# Swapping side chains on a nanobody against a carrier domain

Our target was a carrier domain-containing protein from Actinomycetes. The site lay on its helices and neighbouring loops, where acidic and hydrophobic side chains sit together.

The target: MTAPALDDWLAEKIAGYLSVTPESVDRDRSLADYGLDSVYAVTLCGEIEDEFGLVVEPTLAWDHPTVNAMSDHLETLLGSGV

The starting nanobody: QVQLVESGGGLVQPGGSLRLSCAASGFTFSDYAMNWYRQVPGQGLEWVTSISKSGIIAYADSVKGRFTVSRDNPKSTVSLQMNSLKPEDTGVYYCMAAKGRGGLDYHWGQGTQVTVSS

Every structure and binding effect you will meet was computed, and none was measured. Numbering runs sequentially along each chain, without an antibody scheme, and swaps always refer to the binder.

## S52G and G55S

We begin in CDR2, where S52 hydrogen-bonded to target E51 and rested against target F52, while G55 grazed the surface. Set against the starting design, this mutant was predicted to bind better, so both swaps stayed.

G52 made little contact, but binder residues 53, 55 and 56 gained backbone hydrogen bonds to E51. Perhaps the loop settled more snugly, though neither swap was tested alone.

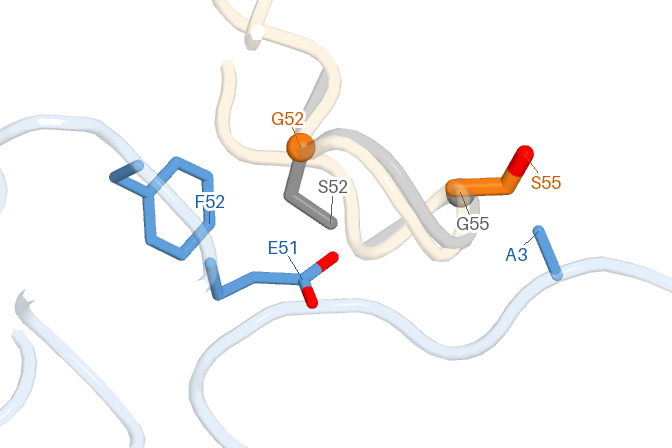
S52G and G55S near target A3, E51 and F52, with old side chains gray, new ones orange and target residues blue. Only one of the repeated predictions is pictured each time, with dashes for its possible hydrogen bonds; the description keeps to bonds found in a majority of the models.

## G100K

In CDR3, G100 only brushed target E49 and G53. Lysine left the nanobody a stronger predicted binder and was kept.

It lay along target E49, G53 and V55 and formed a salt bridge with E49. Lysine probably suited both needs here: a hydrocarbon stem for packing and a positive tip for the acid.

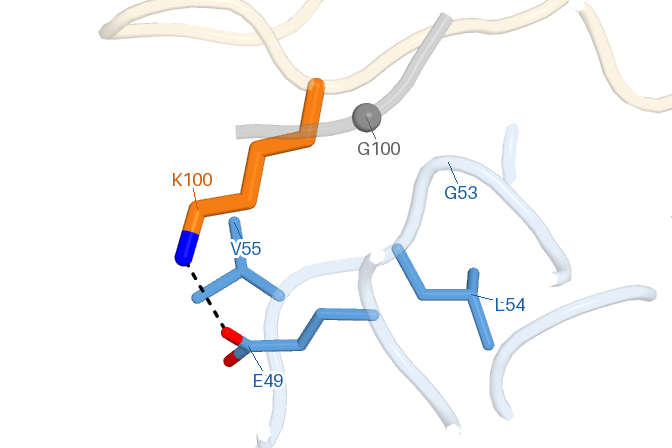
G100K beside target E49, G53, L54 and V55.

## N35L and I57V

N35, in CDR1, grazed target L78. I57, in CDR2, touched target A3 and paired its backbone with target P4 and L6. Relative to the best design so far, these swaps weakened the modelled interaction.

V57 kept those contacts, but L35 found no steady partner. Binder S50 lost target F52, while binder K64 regained a salt bridge to target E75. The contacts give no clear culprit.

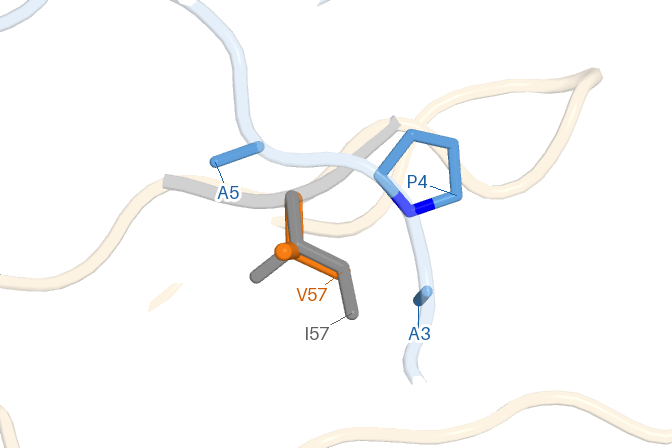
I57V beside target A3, P4 and A5.

## S50T, I51F and Y59N

Within CDR2, S50 sat against target F52 and L78, I51 had no steady contact, and Y59 skimmed target E75. With these swaps in place, the binder fell far behind in the predictions.

Little changed: T50 kept both partners, F51 grazed target A3, and binder K53 lost its packing against target D50. That hardly explains so large a drop.

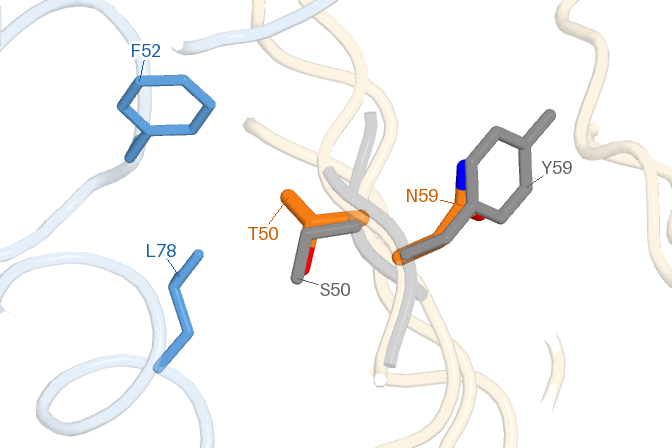
S50T and Y59N, with target F52 and L78.

## S50L, S54G and A58L

Besides S50, this mutant changed S54, which hydrogen-bonded to target E51 through side chain and backbone, and A58, which touched target L6. The model expected greatly diminished binding.

G54 kept only the backbone bond, and binder K53 lost one bond to E51. L58 reached target E75, but framework W47 lost target E75 and G79. Extra bulk and a thinner bond network may both have hurt.

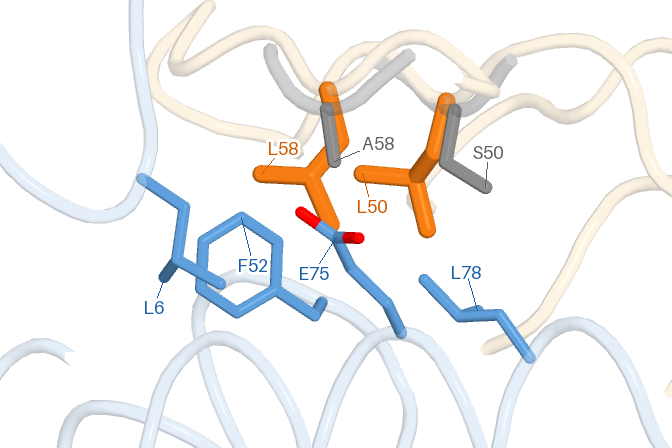
A58L and S50L among target L6, F52, E75 and L78.

## S50W and G52M

S50 touched target F52 and L78, and G52 lay lightly against target E51 and F52. Compared with the best design so far, predicted binding was far inferior.

The binder could not be placed reliably, so we have no contacts to read. Two large side chains may simply not have fitted.

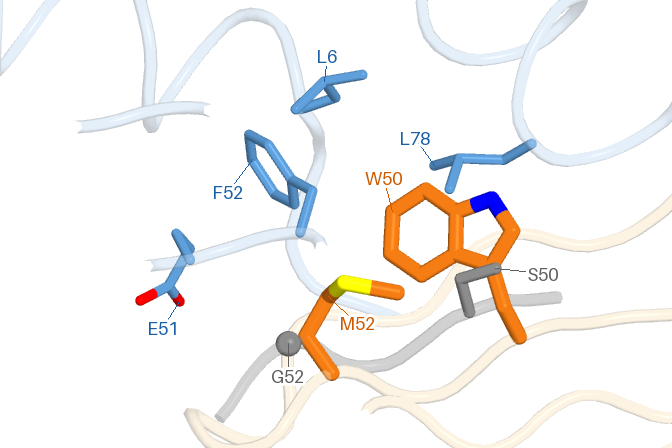
S50W and G52M, with target L6, E51, F52 and L78.

## S55R and L104F

S55 sat lightly by target A3, P4 and E51, while L104 in CDR3 leaned on target L54 and V55. The pair made a weaker predicted binder.

R55 made a backbone bond to E51 but no salt bridge. F104 traded its hydrophobic partners for target G53, and binder K100 lost V55, so poorer packing is a plausible cause.

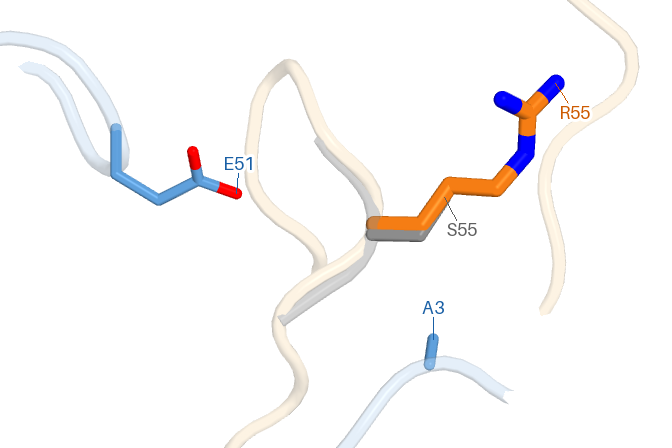
S55R near target A3 and E51.

## S50D, I57R and K100P

All three positions were engaged: S50 with target F52 and L78, I57 with the target's N-terminal stretch, and K100 with target E49. The swaps made the computed interaction far weaker.

No trustworthy complex emerged. Putting charges beside hydrophobic surfaces and removing the salt-bridging lysine could each have contributed.

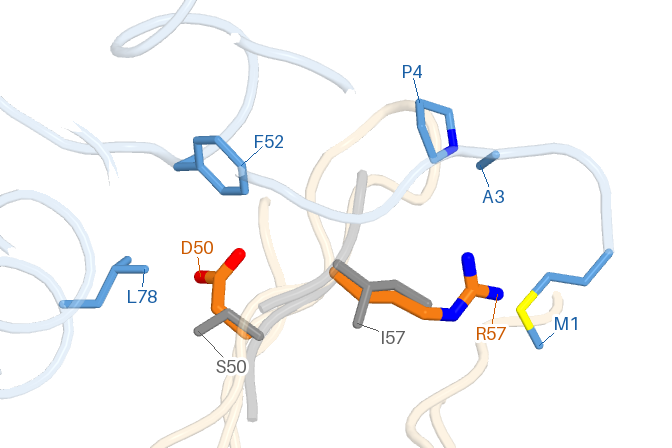
I57R and S50D, with target M1, A3, P4, F52 and L78.

## I51Y, I56W and K100I

I51 had no steady partner, I56 nestled among target P4, W9, E51 and F52, and K100 paired with target E49. This mutant was predicted to underperform the best design so far.

The binder docked differently, with W56 near target V42, C45 and E49, and I100 near target Y40 and L44. Perhaps tryptophan outgrew the original niche just as the salt bridge disappeared.

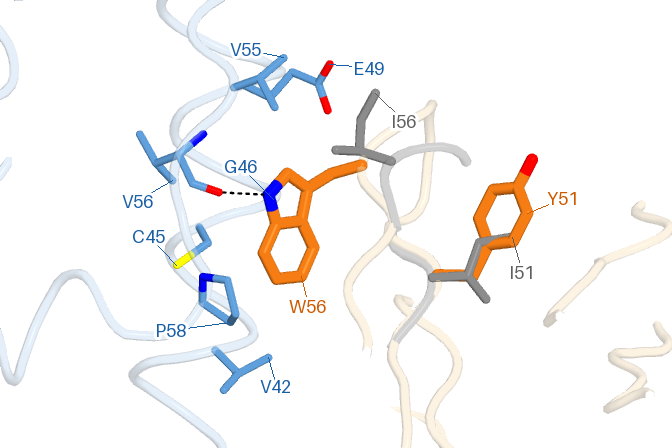
I56W and I51Y, with the old binder laid onto the new pose, near target V42, C45, G46, E49, V55, V56 and P58.

## I56V, K99R and Y106K

I56 occupied that same niche. In CDR3, K99 grazed target G53, and Y106 grazed target G53 and G81. The model expected improved binding, and all three swaps were carried forward.

V56 gave up target P4 but kept W9, E51 and F52. R99 remained peripheral, while K106 hydrogen-bonded to the backbone of G81. That bond, or added positive charge facing an acidic target, may have helped, but we cannot divide the credit.

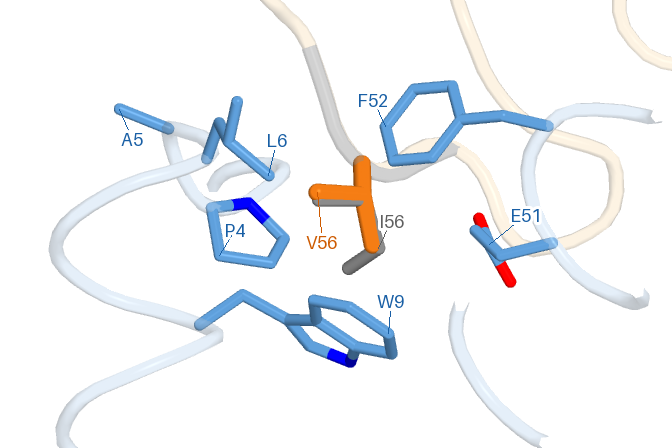
I56V among target P4, A5, L6, W9, E51 and F52.

## S55R and V56Q

Both old residues made backbone bonds to target E51, and V56 also touched target W9 and F52. Against the best design so far, modelled binding was much poorer.

Q56 added a hydrogen bond to target P4, yet binder K53 lost a bond to E51, and framework Y37 and L45 lost target V82. A polar amide may have sat badly between aromatic rings, although R55 clouds the comparison.

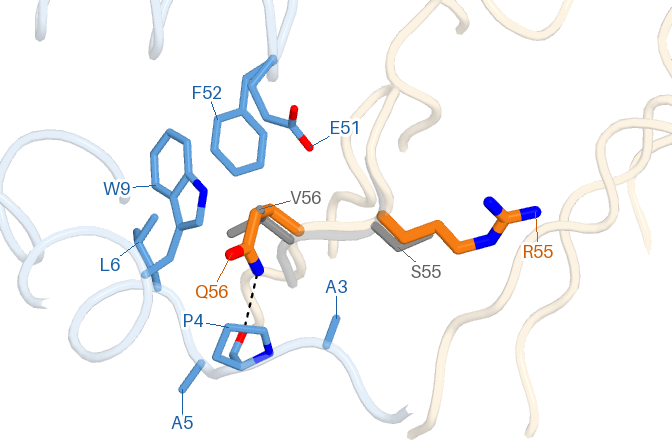
V56Q and S55R, with target A3, P4, A5, L6, W9, E51 and F52.

## A33N and M96V

A33, in CDR1, rested on target F52, and M96, in CDR3, brushed target G81. These swaps left a far weaker predicted binder.

N33 added a bond to the F52 backbone, and V96 had no steady contact. Binder K100 lost target V55 and ceded its salt bridge with target E49 to binder R101, suggesting that CDR3 had shifted.

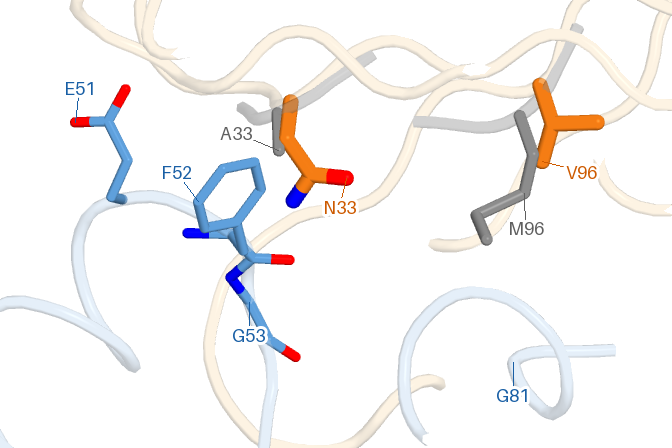
A33N and M96V, with target E51, F52, G53 and G81.

## A33N and S54N

Here A33, on target F52, changed alongside S54, which bonded to target E51. The computed interaction became much weaker.

N54 preserved those bonds and N33 again bonded to F52, but framework Y37, L45 and W108 all lost target V82. Having appeared in two poor mutants, A33N was suspect, though never isolated.

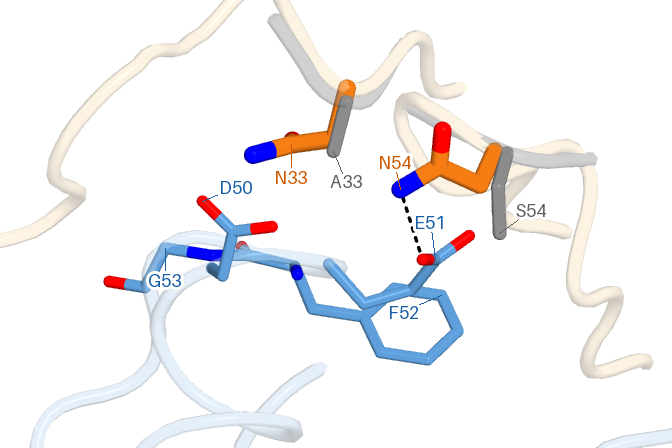
A33N and S54N near target D50, E51, F52 and G53.

## V56N

V56 lay against target W9, E51 and F52. With asparagine there, the binder trailed the best design so far by a wide predicted margin.

N56 gained a side-chain bond to E51 but lost F52. Again, binder K53 lost a bond to E51, and binder Y37 and L45 released target V82. Notice that one swap did all this: hydrophobic fit here apparently mattered more than another hydrogen bond.

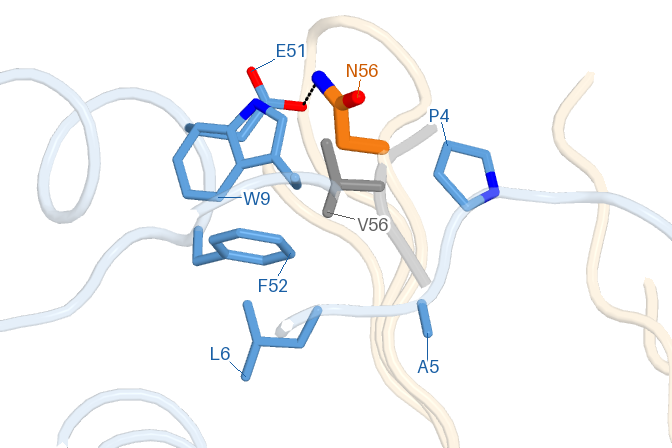
V56N among target P4, A5, L6, W9, E51 and F52.

## A58V

A58 touched target L6. Given valine, the model expected essentially unaltered binding, and alanine stayed.

V58 kept L6 and also reached target E75. There seemed to be room for modest growth, but little reward.

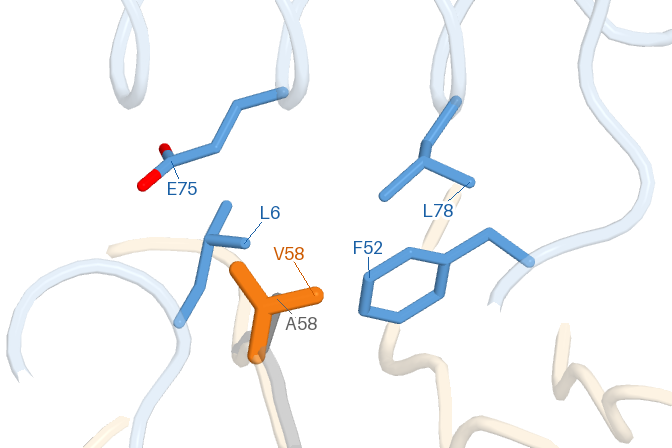
A58V near target L6, F52, E75 and L78.

## G52F, K53E and I57L

G52 grazed target E51 and F52, K53 formed a salt bridge with target D50, and I57 held the target's N-terminal stretch. Predicted binding was far inferior to that of the best design so far.

No dependable pose was found. Likely problems were crowding at binder position 52 and a negative charge facing target D50 and E51.

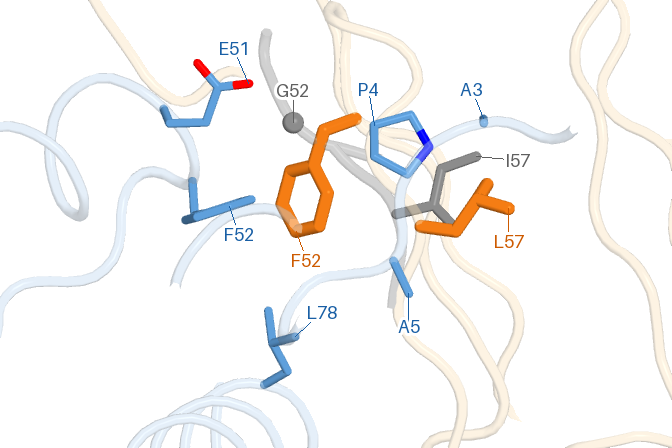
I57L and G52F, with target A3, P4, A5, E51, F52 and L78.

## What this target wants

The overall best design carried S52G, G55S, I56V, K99R, G100K and Y106K. It had a confidently modelled interface and was predicted to bind far better than the start.

Its sequence: QVQLVESGGGLVQPGGSLRLSCAASGFTFSDYAMNWYRQVPGQGLEWVTSIGKSSVIAYADSVKGRFTVSRDNPKSTVSLQMNSLKPEDTGVYYCMAARKRGGLDKHWGQGTQVTVSS

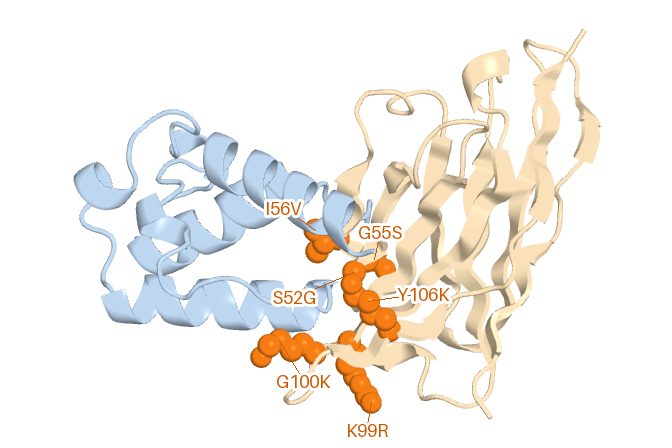
The final complex, with the target pale blue, the binder pale orange and side chains that differ from the start as orange spheres.

So what did the predictions favor? Above all, a compact CDR2 gripping target E51 through hydrogen bonds from binder residues 53 to 55 and the backbone of 56. Around target F52, they favored small binder residues (A33, S50 and G52) and a modest hydrophobic side chain at 56, which also met target W9. Binder I57 paired backbones with target P4 and L6.

Farther out, they favored lysines at 53 and 100 for target D50 and E49, with binder K106 reaching target G81 and binder L104 covering target L54 and V55. Framework Y37, L45, W47 and W108 held the target's C-terminal end.

The predictions argued against polar residues at binder position 56 and, less cleanly because swaps came together, against bulk at 33, 50, 52 or 56, arginine at 55, and giving up the salt-bridging lysines. A new hydrogen bond did not rescue any mutant that lost packing elsewhere.